Engineer: The target is the YopE regulator of Yersinia enterocolitica, and the site is a face of beta strands with adjoining loops. The binder is a nanobody, numbered sequentially rather than by an antibody scheme.

Target: MYSFEQAITQLFQQLSLSIPDTIEPVIGVKVGEFACHITEHPVGQILMFTLPSLDNNNEKETLLSHNIFSQDILKPILSWDEVGGHPVLWNRQPLNNLDNNSLYTQLEMLVQGAERLQTSSLISPPRSFS

Starting binder: DVQLVESGGGLVQPGGSLRLSCAASGFTINGYVMSWFRQAPGKEREFIGAILVPFDITYYAVSEKGRFTISRDNSKNTLYLQMNSLRPEDTAVYYCAAWDLGSTNVGSPDGGYWGQGTLVTVSS

The predicted pose of the binder on its target:
Amino acid sequence: MYSFEQAITQLFQQLSLSIPDTIEPVIGVKVGEFACHITEHPVGQILMFTLPSLDNNNEKETLLSHNIFSQDILKPILSWDEVGGHPVLWNRQPLNNLDNNSLYTQLEMLVQGAERLQTSSLISPPRSFS
Amino acid sequence: DVQLVESGGGLVQPGGSLRLSCAASGFTINGYVMSWFRQAPGKEREFIGAILVPFDITYYAVSEKGRFTISRDNSKNTLYLQMNSLRPEDTAVYYCAAWDLGSTNVGSPDGGYWGQGTLVTVSS
Repeated sequence: MYSFEQAITQLFQQLSLSIPDTIEPVIGVKVGEFACHITEHPVGQILMFTLPSLDNNNEKETLLSHNIFSQDILKPILSWDEVGGHPVLWNRQPLNNLDNNSLYTQLEMLVQGAERLQTSSLISPPRSFS
Repeated sequence: DVQLVESGGGLVQPGGSLRLSCAASGFTINGYVMSWFRQAPGKEREFIGAILVPFDITYYAVSEKGRFTISRDNSKNTLYLQMNSLRPEDTAVYYCAAWDLGSTNVGSPDGGYWGQGTLVTVSS
């Protein structure tokens, strides 16, 4: 069973990022243009989220149509943060039983979801991490 | 301009309580991770706890859970630290810090905004 700290360390190694001396409870990773955040919530689960920009023409319809069930358990959920007045895209999985690629896959699915929400562009550049 | 100003520090007897405030200006705290740290003389800065403000999710250092409570008031753009059952070893300068959720450096000491600190002294 992985701790949060061990899971973040493994993910950062896979991303070729420097591992911080101290791993804080909320960790930011920039993937392309997206600021993604990783935390343990509730205890025992890895929550990843980002704050997407939605097309201003149809945001409520986008929220409803996006959340249709999927065969992919890590497909991100699109929610509205009523207090902050902005959308949140997120996914979550248990910390136990992770394999070496579980967090990388979770992050990749989050970013793919964010890309589909923001862009009218048909061309996806190679991913970068920072 | 962005500013974090801590207040509420002072001299308190062992077993007493204090409530620290961190007033933010130049940004709205609801888009941030807000944290409390402290630094005693001759020691490294120590994490106390954090709040992921938009979602009201709190995190505490294991040693401090149960005595300290983090809260905030969005209408006053202010973060709070309620400290109970204070001990002499809690004597330190207490800092608040903020990281923008739109930033790639959430949790990095160099990536956040920091206040000037407020001194808490716990002594007989």

Analyst: All structures and binding effects here are predicted, not measured. The binder's CDR2 lies against target Phe49, His41 and Pro25, while CDR3 reaches His37, Lys30 and Val26. Each variant is built on, and compared with, the incumbent, the best design so far.

Engineer: What does T104V+V106T do?

Analyst: It probably reduces predicted affinity, so the start stays. The pose shifts: binder residue 104 leaves target Lys30 for Gly28 and His37. Binder residue 106 trades target Val26 for Phe12, Leu17 and hydrogen bonds to the Gly28 and Ser130 backbones, which apparently do not compensate.

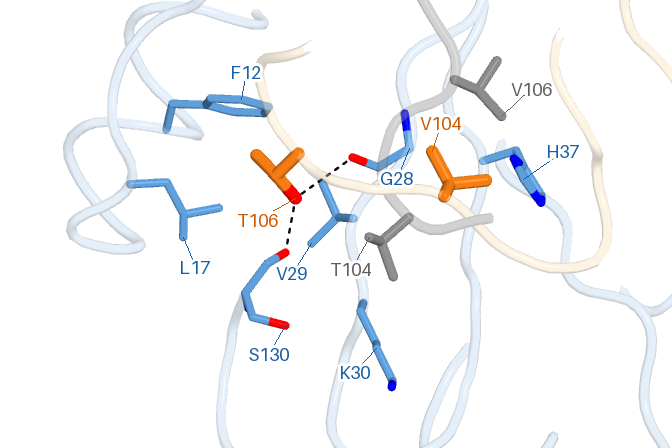
T104V+V106T near target Phe12, Gly28 and Lys30, with the old binder overlaid on the new pose, old side chains gray, new ones orange and target residues blue. Throughout, dashed lines are the polar contacts of just the one model drawn; some don't hold up in repeat predictions, and the text doesn't count them.

Engineer: And S103T+T104V?

Analyst: Predicted affinity is about unchanged, and neither swap is kept. Binder residue 103 still only grazes target Ala35 and His37, and valine meets target Lys30 as the similarly shaped threonine does.

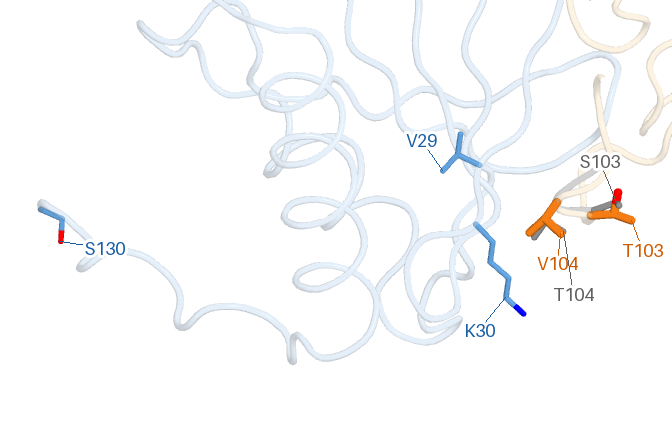
S103T+T104V beside target Val29, Lys30 and Ser130.

Engineer: How about I57L+V106I?

Analyst: It underperforms badly in silico and is dropped. In the incumbent, binder Ile57 rests on target His41 and binder Val106 on target Val26. Both swaps are conservative, yet no reliable pose emerges, so these spots may be sensitive to shape.

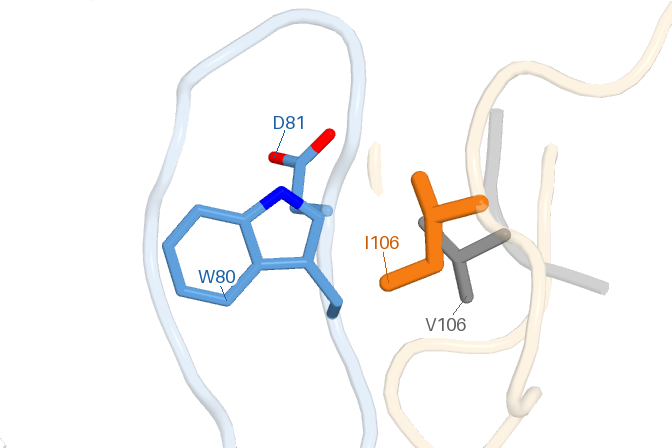
V106I with target Trp80 and Asp81, the old binder overlaid on the new pose.

Engineer: What of N30S+S103T+T104V+D110R?

Analyst: It is computed to be roughly neutral, so the incumbent holds. Binder Ser30 settles against target Val83, binder Val104 spreads over target Gly28, Val29, Lys30 and Ala35, and binder Arg110 forms a salt bridge with target Glu24. The contacts do not explain why these additions bring no gain.

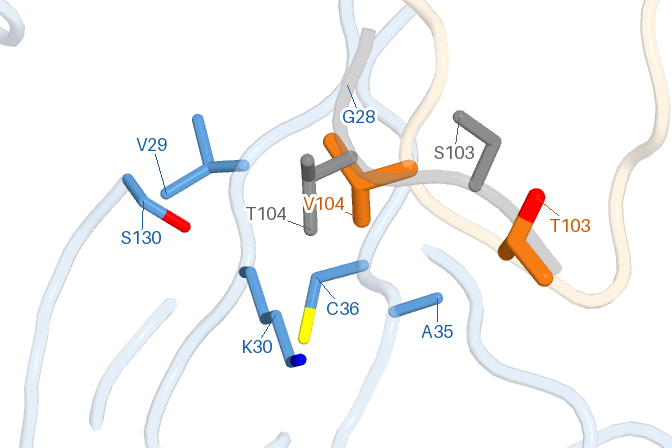
S103T+T104V among target Gly28, Val29, Lys30 and Ala35.

Engineer: And N30S+S103T+T104V+G112D?

Analyst: Predicted affinity is probably lower, and the variant is set aside. Binder Val104 covers the same patch, but Ser30 only skims target Val83 and Gly84, and binder Asp112 finds no lasting partner. Losing glycine's flexibility could matter, though the contacts show no clear cause.

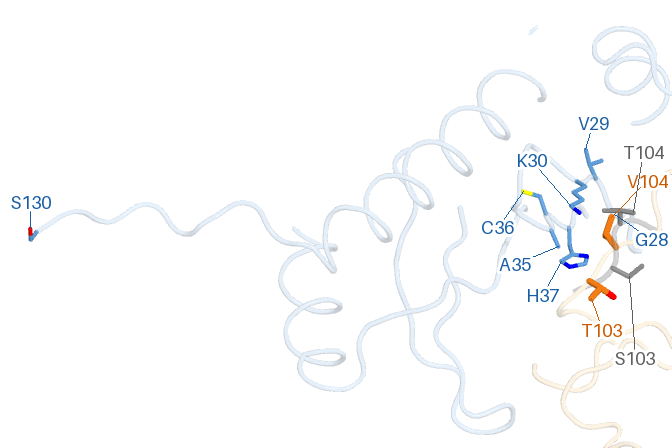
S103T+T104V near target Gly28, Lys30, Ala35 and His37.

Engineer: What happens with Y59M+L101S?

Analyst: It is predicted to bind far more weakly and is discarded, with no dependable pose. In the incumbent, binder Tyr59 covers target Pro25 and Val26 and hydrogen-bonds to Thr39, while binder Leu101 lies on target His37 and Phe49. Methionine lacks the ring and hydroxyl, and serine lacks leucine's nonpolar bulk; either loss could be responsible.

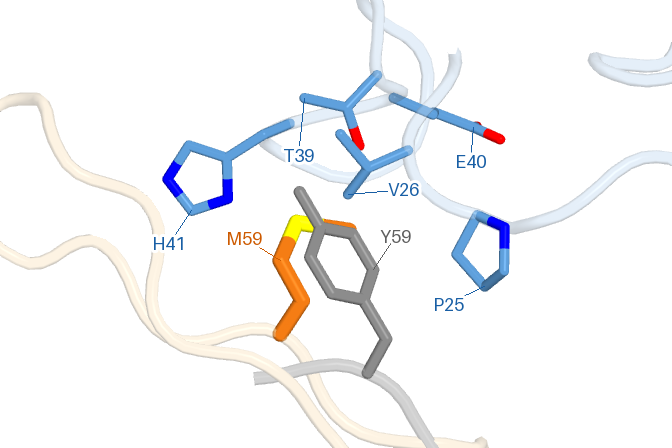
Y59M beside target Pro25, Val26 and Thr39.

Engineer: How does P54R+I57S+L101Y+V106Y fare?

Analyst: It is computed to be strongly unfavorable and is not kept. Serine shortens the binder side chain facing target His41, while tyrosines enlarge those facing Phe49 and Val26, and arginine adds bulk near Asp81. Lost contact and crowding are plausible, but the pose is too uncertain to tell.

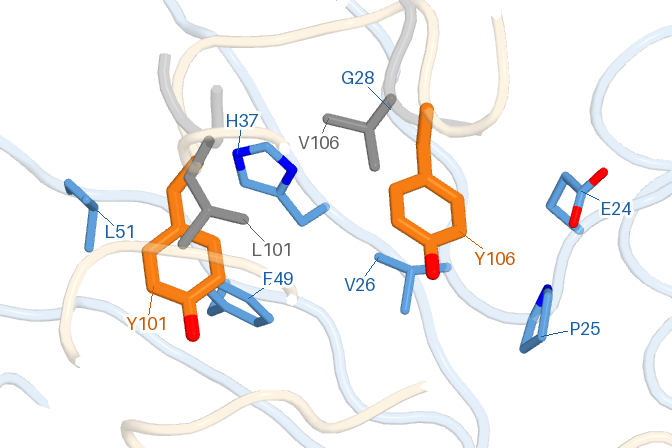
L101Y+V106Y with target Val26, His37 and Phe49.

Engineer: And P54N+Y59I+L101T+S103Y?

Analyst: Predicted affinity is far lower, leaving the incumbent in place. Binder Tyr59 and Leu101 again give way to smaller residues, while tyrosine adds bulk near target Ala35 and His37. With no trustworthy pose, blame cannot be divided among the swaps.

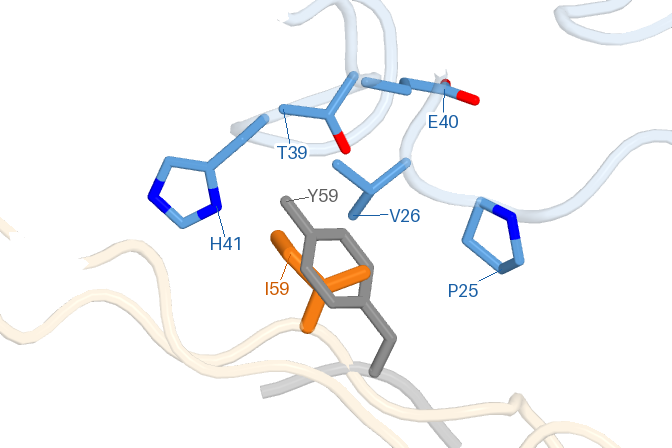
Y59I near target Pro25, Val26 and Thr39.

Engineer: What about V33I+P54H+F55R+V106F?

Analyst: It is expected to reduce affinity sharply and is rejected. Binder Phe55 ordinarily nestles against target Phe49, Asp81 and Val88, a largely nonpolar patch that may suit arginine poorly. Binder residues 33 and 106 also grow beside target Val26. The pose is unresolved, so the cause remains open.

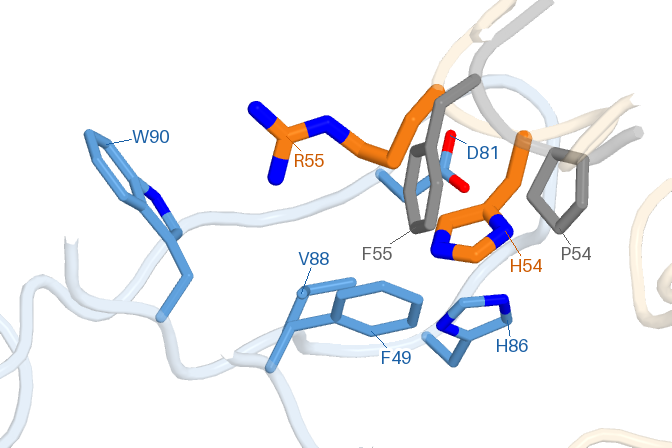
P54H+F55R with target Phe49, Asp81 and Val88.

Engineer: What does G31L+S103T do?

Analyst: It is predicted to bind far more tightly and becomes the incumbent. Where glycine has no stable contact, binder Leu31 reaches target Gly84 and His86. Binder Thr103 hydrogen-bonds through its backbone to target His37, and binder Asn30 gains a hydrogen bond to the target Gly84 backbone. Since S103T brings no gain in earlier combinations, surface buried by leucine is a plausible explanation, although no variant isolates it.

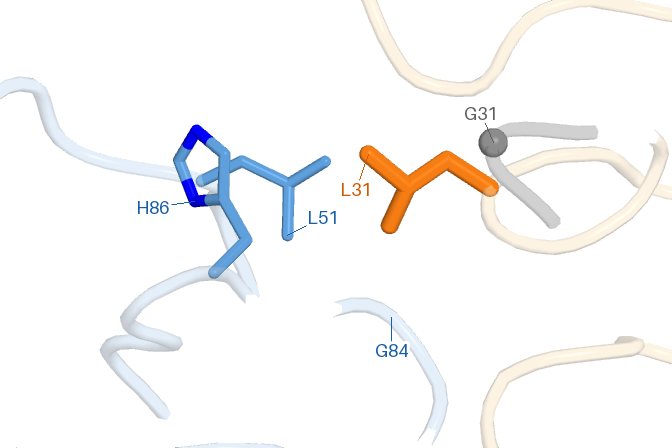
G31L beside target Leu51, Gly84 and His86.

Engineer: And N30S+P109R?

Analyst: It about ties in silico, so neither swap carries forward. Binder Arg109 gains a salt bridge with target Glu24, while binder residue 30 exchanges its hydrogen bond to target Gly84 for contact with Val83. Gain and loss may cancel.

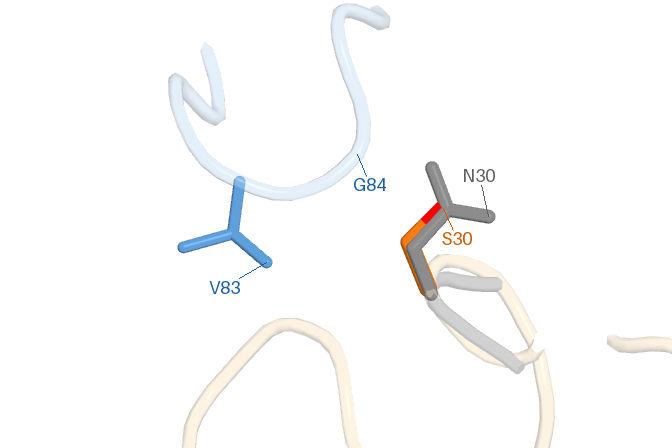
N30S next to target Val83 and Gly84.

Engineer: How about N30S+T104V?

Analyst: This pair underperforms in silico and is dropped. Binder residue 30 again loses its hold on target Gly84, and binder Val104 merely repeats threonine's contacts. Binder Val106 also slides from target Val26 to Phe12, Ile27 and Gly28. Either the lost bond or the slide could account for it.

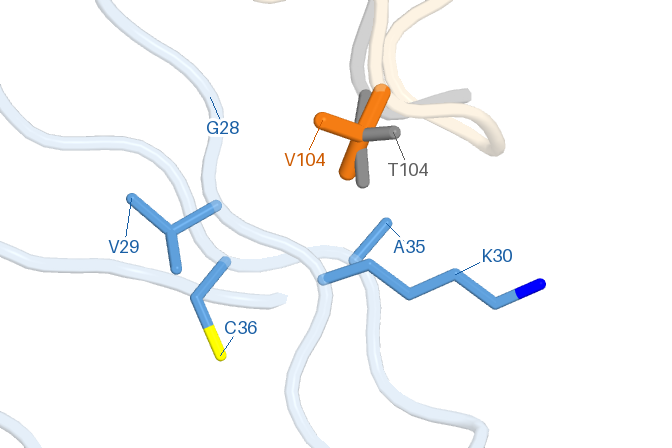
T104V among target Gly28, Val29, Lys30 and Ala35.

Engineer: What of P54I+W99R+T104V+P109R?

Analyst: Predicted affinity is higher, and all four swaps enter the incumbent. Binder Ile54 lies against target Asp81 and Val88, where proline only brushes the surface. Binder Arg99, replacing a tryptophan with no steady partner, forms a salt bridge with target Glu24 and hydrogen-bonds to the Val26 backbone. Binder Asn30 switches from target Gly84 to Asp81, while binder Val104 and Arg109 add no contacts. That suggests positions 54 and 99 matter, without separating their effects.

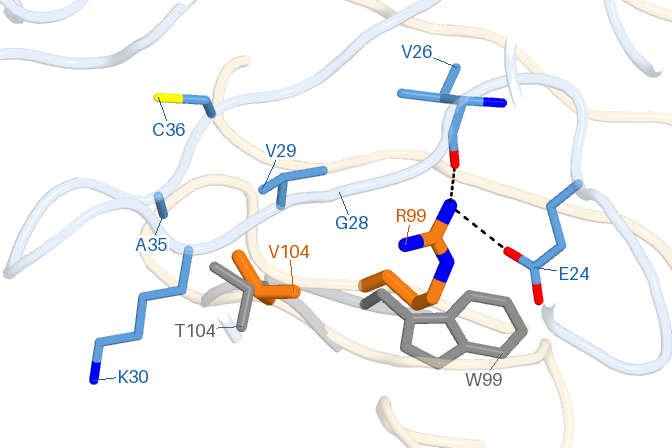
W99R+T104V with target Glu24, Val26 and Lys30.

Engineer: And N30S+G102R+D110G+G112D?

Analyst: It is computed to be slightly favorable and becomes the incumbent. Binder Ser30 keeps asparagine's contacts with target Asp81 and Val83 and adds a hydrogen bond to the Gly84 backbone. Binder Arg102 leans on target Leu51, which glycine hardly reaches, perhaps using its long aliphatic stem. The backbone of binder Gly110 hydrogen-bonds to target Glu24, possibly helped by removing a like charge, while binder Asp112 has no lasting contact. The small gain belongs to the set.

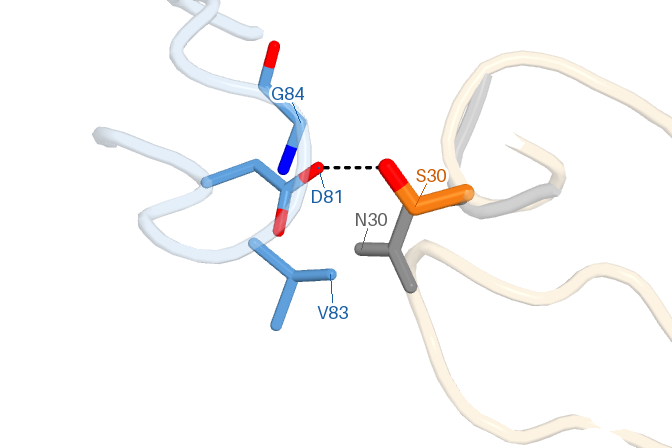
N30S beside target Asp81, Val83 and Gly84.

Engineer: Which design ranks highest overall?

Analyst: This incumbent, which far outperforms the start in silico and has a confidently modelled interface. It carries N30S+G31L+P54I+W99R+G102R+S103T+T104V+P109R+D110G+G112D.

Final binder: DVQLVESGGGLVQPGGSLRLSCAASGFTISLYVMSWFRQAPGKEREFIGAILVIFDITYYAVSEKGRFTISRDNSKNTLYLQMNSLRPEDTAVYYCAARDLRTVNVGSRGGDYWGQGTLVTVSS

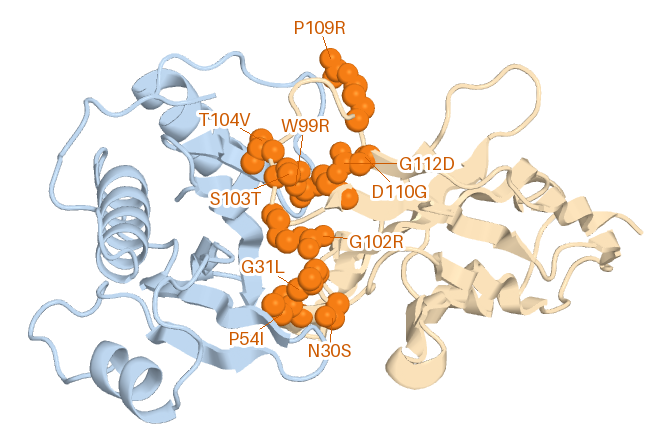
The final complex, with the target pale blue, the binder pale orange and side chains that differ from the start as orange spheres.

Engineer: So what does this target want from a binder?

Analyst: The predictions favor a nonpolar center: binder Leu52, Phe55 and Leu101 around target Phe49, binder Ile57 on target His41, and binder Tyr59 covering target Pro25 and Val26 while bonding to Thr39. They also favor designs that extend it with aliphatic side chains at binder 31 and 54, toward target His86 and Val88. At the rim, the preferred designs have a small hydrogen-bonding residue at binder 30 and arginine at 99, near target Glu24 and the Val26 backbone. Threonine and valine both appear to fit binder 104.

They disfavor combinations that shrink binder Tyr59 or Leu101, put charge at 55, alter Ile57 or enlarge Val106, though none of these swaps is assessed alone. Extra contacts, even a salt bridge to target Glu24, do not guarantee higher predicted affinity.